# Antibody recognition of a helical surface on YdgT

The site on YdgT, a transcription modulator from Salmonella paratyphi A, posed a problem of mixed chemistry. Its helices displayed acids and bases side by side, close to aromatic and aliphatic groups. An antibody Fv had to cover the nonpolar surface while leaving the charges with partners or access to water.

Target sequence: MTVQDYLLKFRKISSLESLEKLFDHLNYTLTDDMDIVNMYRAADHRRAELVSGGRLFDVGQVPQSVWRYVQ

Starting Fv: VH: QITLKESGPTLVKPTQTLTLTCTFSGFSLSLGSVRFSWIRQPPGKALEWLASISSSDQKHYNPSLKSRLTVTKDTSKNQVVLTMTNMDPVDTATYYCAREFHFRFAYWGQGTLVTVSS VL: DIQMTQSPSSLSTSVGDRVTITCRASQDISDVLAWYQQKPGKAPKLLIYDASKLQSGVASRFSGSGSGTDFTFTISSLQPEDVATYFCQQGLSRSFTFGQGTKLEIK

Co-folded model of the target and the binder:
């Protein structure tokens, strides 16, 4: 699955608490290394959206200034 | 500011168990995908990753060393602890703790040299 | 284990020169590669992540490229403060592995 595919799954969630539960579930269940990387990238993308007041960004379009709030 | 610092013995004897503590500040372990890793570097040699632990207590170990390693955390003390059993002179190295984000390490402790010798 | 092989092992060049270091992975790692600088007695410093992205606060003379198995790290114009050892690191598998390093010196 791609970053976009995982991002669509995370976009069904509106709180950081629920996001971390789904993230932990996927982290335990996924076995393919690239799926895990794509999932992690999507989860952080969604974290960036949630800390920006729920503003949606396209993949690759999260502003650098927003990333400081996720890391 | 984010800081990490390793502490523990600098000299251990062969067969002894090494326990190292990483104390961190400037952030909380409750942050989502934050992971801590132990990484060592023998003098003049490549870095070798040992173990990682996440805020949700997920653990990963270097497969070649897995039987000798345990990583734990104590969130009330802002600490991550590495235990390595049956130490040998080839395990002499500088041991680092590092904060992992997205499979890379932007924050490192200063490192602690552990010498394994009779 | 994914093995990372760097070339060259050491390099001696002049201030202002362009420096190129390569890293080869034993299998496809996509773009999940980082480059580090390490000075004697110090911990590594992250320079490049995801093969080509510059870490915050890192000078723009550092760059990276590649995907799959072959990766290149470049210093566009060598400065005196860039004397160090440079390492690549794969992050695709969570059993992280590092290249053996390239020692960079100034003539």
């Amino acid at each position: 699955m791609t970053v976009q595919d995982y991002l669509l799954k995370f976009r069904k969630i509106s709180s950081l608490e629920s996001l971390e539960k789904l993230f932990d579930h996927l982290n335990y269940t996924l076995t393919d290394d690239m799926d895990i990387v794509n999932m992690y990238r999507a989860a952080d993308h969604r974290r960036a959206e949630l800390v920006s007041g729920g503003r949606l960004f396209d993949v690759g379009q999260v502003p650098q200034s927003v990333w400081r709030y996720v890391q | 500011q984010i800081t990490l610092k390793e502490s523990g013995p600098t000299l251990v004897k062969p067969t002894q168990t090494l326990t190292l503590t990483c104390t961190f500040s400037g952030f909380s372990l409750s942050l989502g995908s934050v992971r801590f890793s132990w990484i060592r570097q023998p003098p003049g040699k490549a870095l070798e990753w040992l173990a990682s632990i996440s805020s949700s207590d997920q653990k990963h170990y270097n497969p070649s060393l897995k039987s000798r390693l345990t990583v734990t955390k104590d969130t009330s003390k802002n600490q991550v602890v590495l235990t390595m059993t049956n130490m040998d002179p080839v395990d002499t190295a500088t041991y680092y703790c590092a904060r992992e984000f997205h499979f890379r390490f932007a924050y490192w402790g200063q490192g602690t040299l552990v010498t394994v010798s009779s | 284990d994914i093995q990372m092989t760097q070339s060259p092992s050491s390099l001696s060049t002049s201030v202002g020169d362009r420096v190129t270091i390569t890293c080869r992975a034993s299998q496809d790692i996509s773009d999940v590669l980082a480059w580090y600088q390490q000075k004697p007695g110090k911990a590594p410093k992250l320079l490049i992540y995801d093969a080509s992205k510059l870490q915050s606060g890192v000078a723009s003379r550092f760059s990276g490229s590649g995907s799959g198995t072959d990766f290149t790290f470049t210093i566009s114009s060598l400065q005196p403060e860039d004397v160090a050892t440079y390492f690549c690191q794969q992050g695709l598998s969570r059993s992280f592995t590092f290249g053996q390093g390239t020692k960079l010196e100034i003539k």

All structures and binding outcomes described here came from computation, and none was measured. Binder residues are marked VH or VL, and unmarked residues belong to YdgT. Numbering runs sequentially along each chain.

Initially, the third VH loop lay against V37, Y40, R41 and D44, while VL D31 and VL D50 formed salt bridges with R41. Each variant was built on, and compared with, the best design so far.

## VH E100N + VH H102S

VH E100 had no lasting contact, whereas VH H102 pressed against R41 and D44 and hydrogen-bonded to D44 and the Y40 backbone. Predicted affinity rose, and both swaps were kept. VH S102 retained the bond to D44, VH N100 found no partner, and VL S93 gained a hydrogen bond to D33. Serine may have satisfied the carboxylate with less crowding, although removing the glutamate's charge could also have contributed.

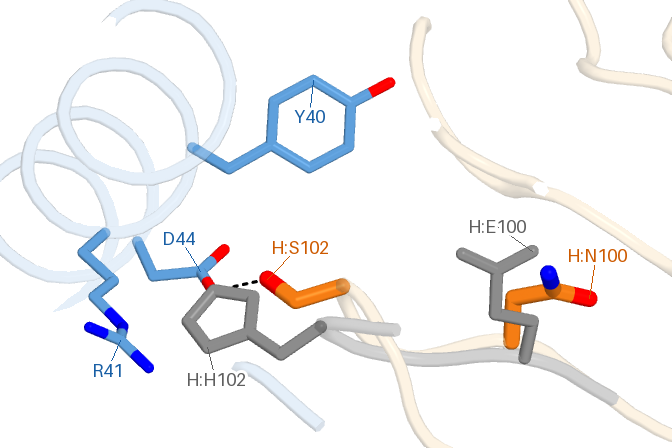
VH H102S and VH E100N are shown with Y40, R41 and D44, with old side chains gray, new ones orange and target residues blue. Here and below, any dashes link polar atoms that lie close in one sampled model; the discussion ignores those that don't recur across predictions.

## VH G32S + VH R104E

VH G32 only grazed E20, as VH R104 did Q71. The calculation disfavored the pair. The serine brushed L16, the glutamate made no stable contact, and VH Q58 lost its packing against N27 and Y28. Either swap might have disturbed the seating of neighboring loops.

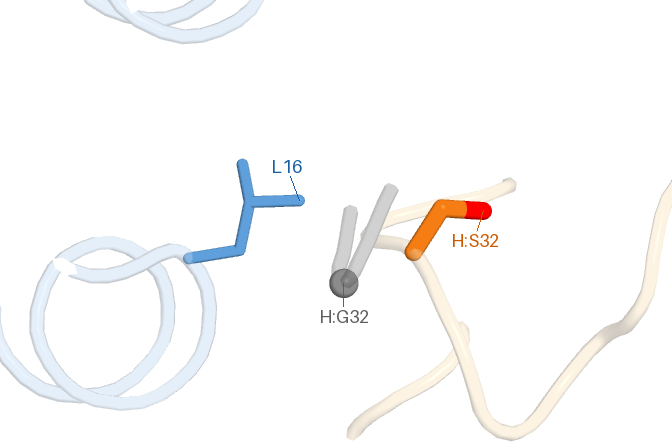
VH G32S is shown near L16, with the old binder overlaid on the new pose.

## VH S102M + VL S30N

VH S102 hydrogen-bonded to D44, and VL S30 rested against M34. These swaps were expected to hurt. VL N30 still met M34, while the methionine spread across Y40, R41 and D44 without the hydrogen bond. Covering a carboxylate while removing its partner was a plausible cost.

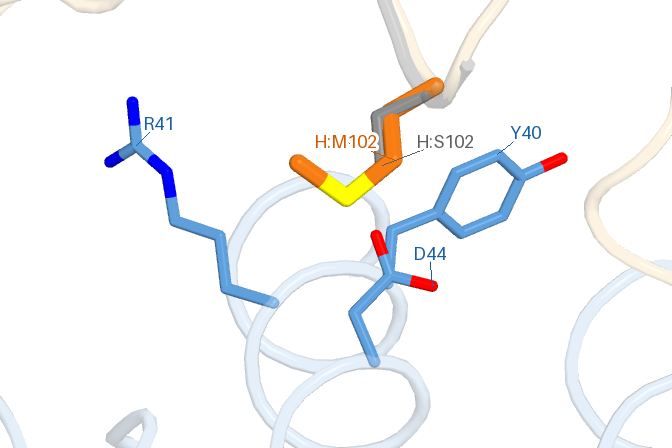
VH S102M is shown with Y40, R41 and D44.

## VH S102H + VL D31N

The original residues both engaged charges, VH S102 bonding to D44 and VL D31 pairing with R41. Predicted affinity fell. Histidine preserved the D44 bond, but asparagine reduced the salt bridge to a hydrogen bond with R41. Lost charge attraction, renewed bulk at VH 102, or both could have been responsible.

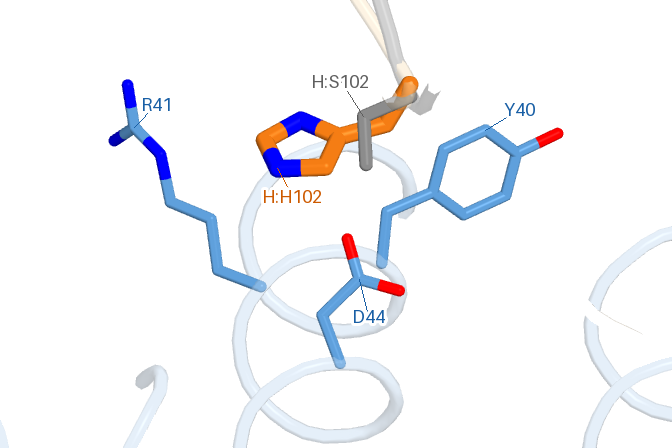
VH S102H appears beside Y40, R41 and D44.

## VH L31T + VH S54L

VH L31 skimmed E20 and V70, and VH S54 had no regular partner. Predicted affinity held about level, so neither swap was kept. The threonine sat clear of the target, while the new leucine reached F23. That nonpolar contact may have been too modest to matter, or offset by the other swap.

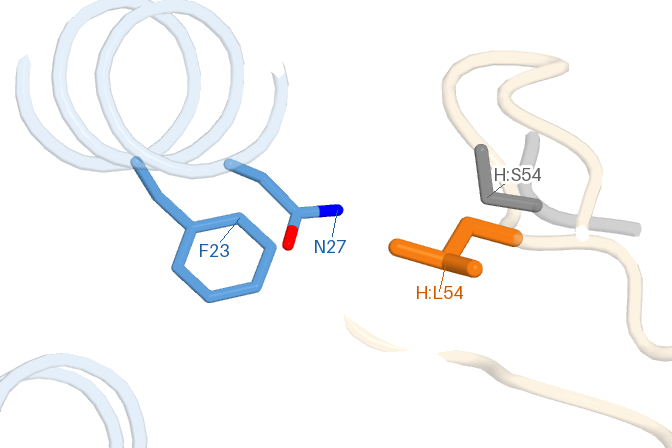
VH S54L is shown with F23 and N27.

## VH F101G

The ring of VH F101 lay against D44, V70 and Q71. The calculation was largely indifferent to its removal, and phenylalanine stayed. With glycine the pose shifted: VH L31 reached V51 and VH S33 bonded to the Y69 backbone, while hydrogen bonds to D24 and N27 were lost. The new contacts may have compensated for the missing ring.

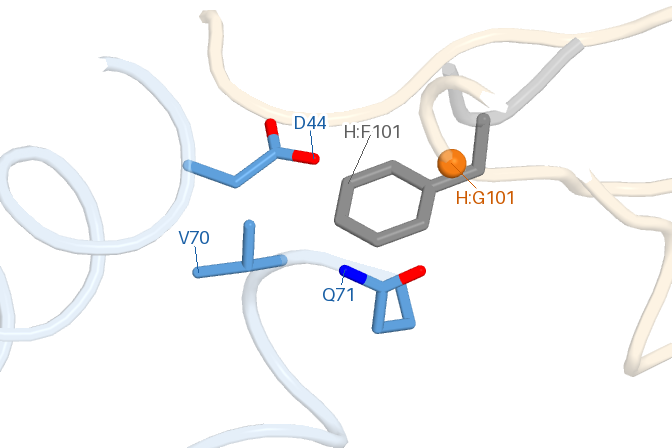
VH F101G is shown with D44, V70 and Q71.

## VL S93R

VL S93 hydrogen-bonded to D33. The swap left predicted affinity about the same and was not adopted. Arginine lay along D33 and formed a salt bridge, whose attraction perhaps only repaid the cost of desolvating and ordering a long side chain.

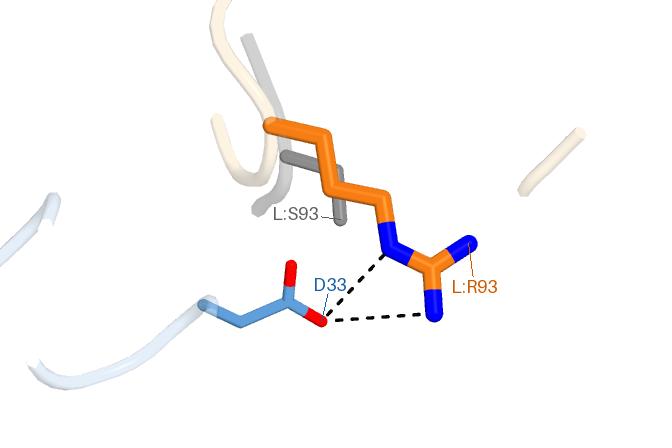
VL S93R appears beside D33.

## VH S102H + VL R94Y

VH S102 bonded to D44, while VL R94 hydrogen-bonded to the side chain and backbone of N27 and leaned on I36 and Y40. Predicted affinity fell. Histidine kept the D44 bond, and tyrosine kept I36 and the N27 side chain, but the arginine's other contacts vanished, as did VH Q58's packing on N27 and Y28. A thinner network around N27 was one possible cause, and the histidine's bulk another.

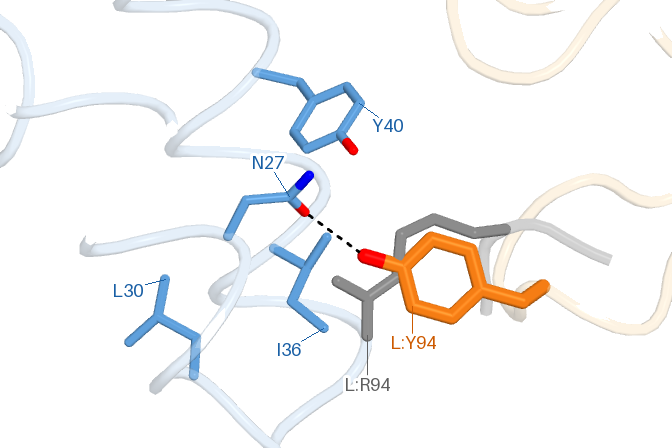
VL R94Y is shown with N27, L30, I36 and Y40.

## VH S54F + VH A106L

Neither VH S54 nor VH A106 made lasting contact with YdgT. The calculation favored this variant, which became the best design so far. Phenylalanine settled against F23 and leucine against Q71, suggesting that larger side chains filled unused space. An aromatic ring may have suited F23 better than the earlier leucine at VH 54, but neither swap was tested alone.

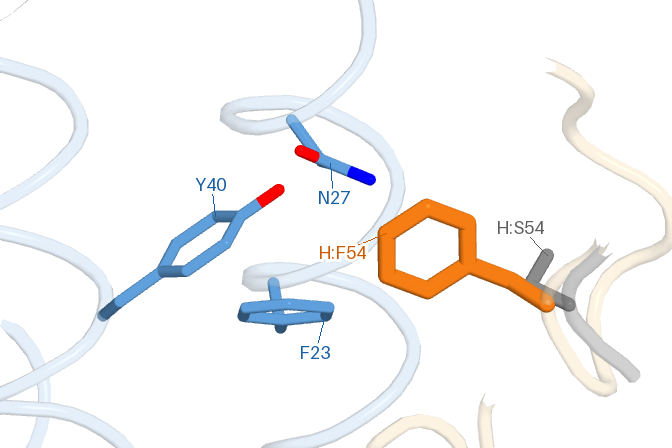
VH S54F is shown with F23, N27 and Y40.

## VL S93T

By now VL S93 made only glancing contact with D33. Threonine was expected neither to help nor to hurt, and was left out. It met D33 just as lightly, so its extra methyl group apparently found little to do.

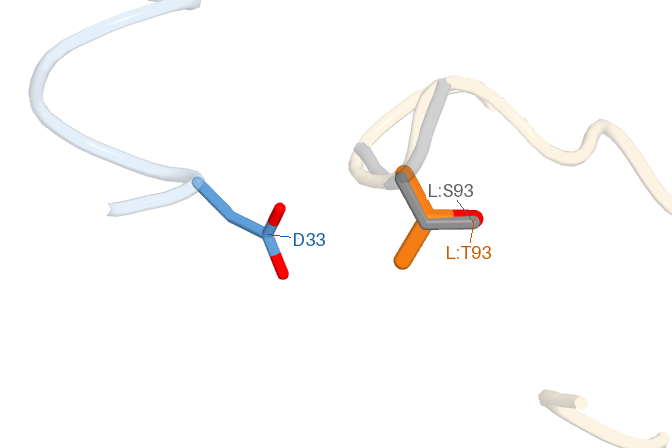
VL S93T appears beside D33.

## VH R35Q

VH R35 scarcely reached Y40. Predicted affinity rose slightly, and the swap was carried forward. Glutamine had no stable contact, while VH S33 moved its packing from R47 to F23. In some earlier variants the arginine had paired with D44 while approaching R47, so relief of like-charge repulsion was a tentative explanation.

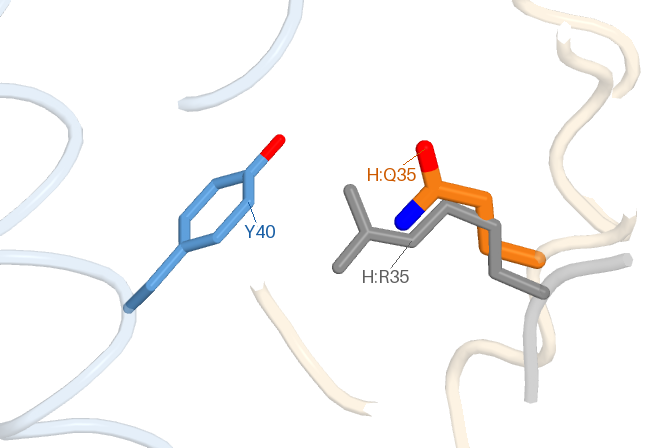
VH R35Q is shown with Y40.

## VH F103I

VH F103 covered V37 and Y40. Modelled binding hardly changed, and phenylalanine was retained. Isoleucine covered the same residues, suggesting that this patch needed nonpolar bulk more than aromaticity. Elsewhere, VH F27 and VH R99 reached Q71, perhaps offsetting the loss of the bond between VH S102 and D44.

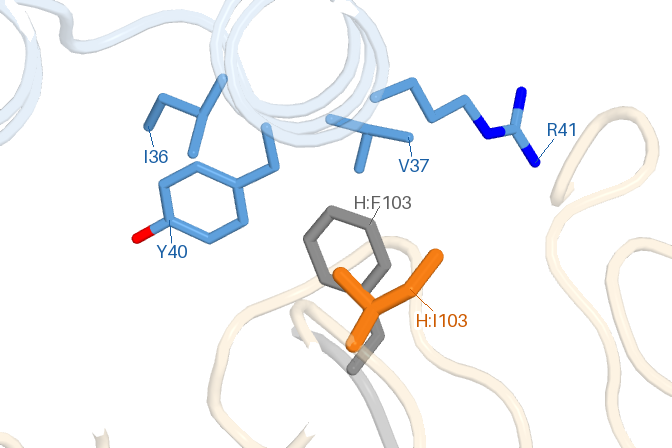
VH F103I is shown with I36, V37, Y40 and R41.

## VH S102N + VL S56L

VH S102 now touched Y40 as well as bonding to D44, and VL S56 grazed Q64. The pair was roughly neutral in the calculation and was not kept. Asparagine reproduced the serine's contacts, consistent with a preference for compact polar groups there. The leucine met R68 without evident net benefit.

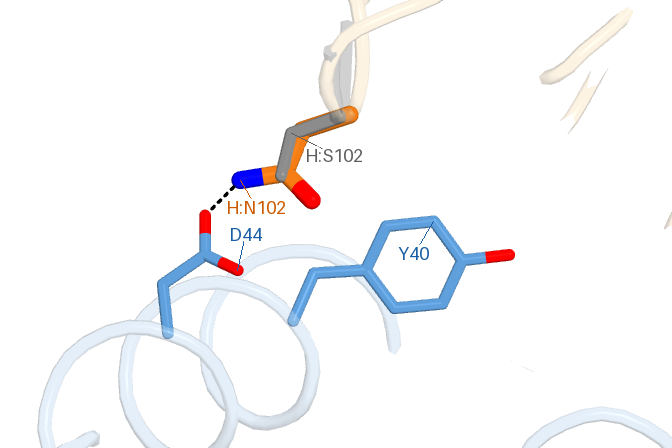
VH S102N appears beside Y40 and D44.

## VH R104E + VL S93T

VH R104 lightly touched Q71, as VL S93 did D33. Predicted affinity was essentially unchanged, and neither swap was adopted. Glutamate found no partner, threonine stayed marginal, and a backbone bond to E20 passed from VH S33 to VH G32. This tolerance hinted that VH G32S had caused the earlier decline alongside VH R104E, although the surrounding design had since changed.

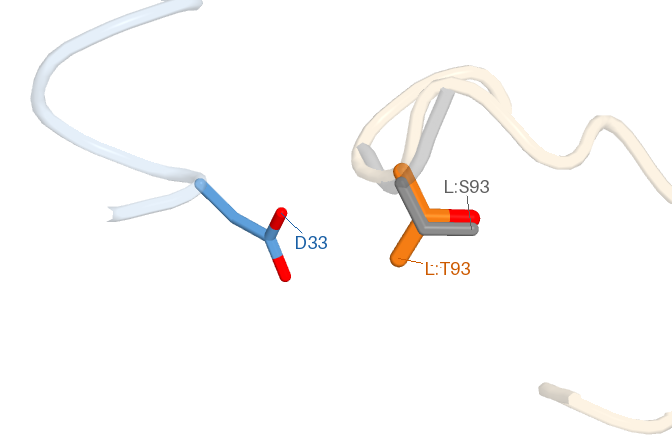
VL S93T is shown with D33.

## The resulting design

The best design overall carried VH R35Q + VH S54F + VH E100N + VH H102S + VH A106L, with VL unchanged. The calculation favored it far above the start and modelled its interface with confidence.

Final Fv: VH: QITLKESGPTLVKPTQTLTLTCTFSGFSLSLGSVQFSWIRQPPGKALEWLASIFSSDQKHYNPSLKSRLTVTKDTSKNQVVLTMTNMDPVDTATYYCARNFSFRFLYWGQGTLVTVSS VL: DIQMTQSPSSLSTSVGDRVTITCRASQDISDVLAWYQQKPGKAPKLLIYDASKLQSGVASRFSGSGSGTDFTFTISSLQPEDVATYFCQQGLSRSFTFGQGTKLEIK

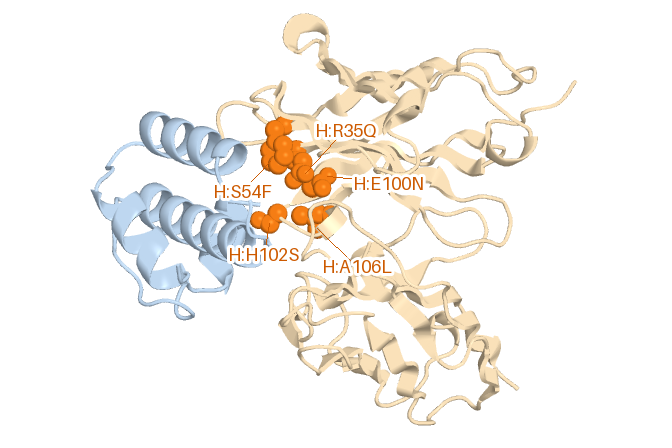
The whole final complex is shown with the target pale blue, the binder pale orange and side chains that differ from the start as orange spheres.

## What YdgT asked of a binder

At the charged center, the predictions favored a compact hydrogen-bond donor at VH 102 facing D44, with acids retained at VL 31 and VL 50 facing R41. Neutral glutamine was slightly preferred to arginine at VH 35. Around this center, the favored design supplied nonpolar bulk: VH F54 against F23, N27 and Y40, introduced together with VH L106 against Q71, and VH F103 over V37 and Y40, where isoleucine served about equally. VH Q58 and VL R94 held N27 through hydrogen bonds.

The disfavored variants, all paired swaps, argued for avoiding methionine or histidine at VH 102, loss of charge at VL 31, and disruption of the network around N27. An added contact was no guarantee, since even a new salt bridge to D33 left predicted affinity about where it had been.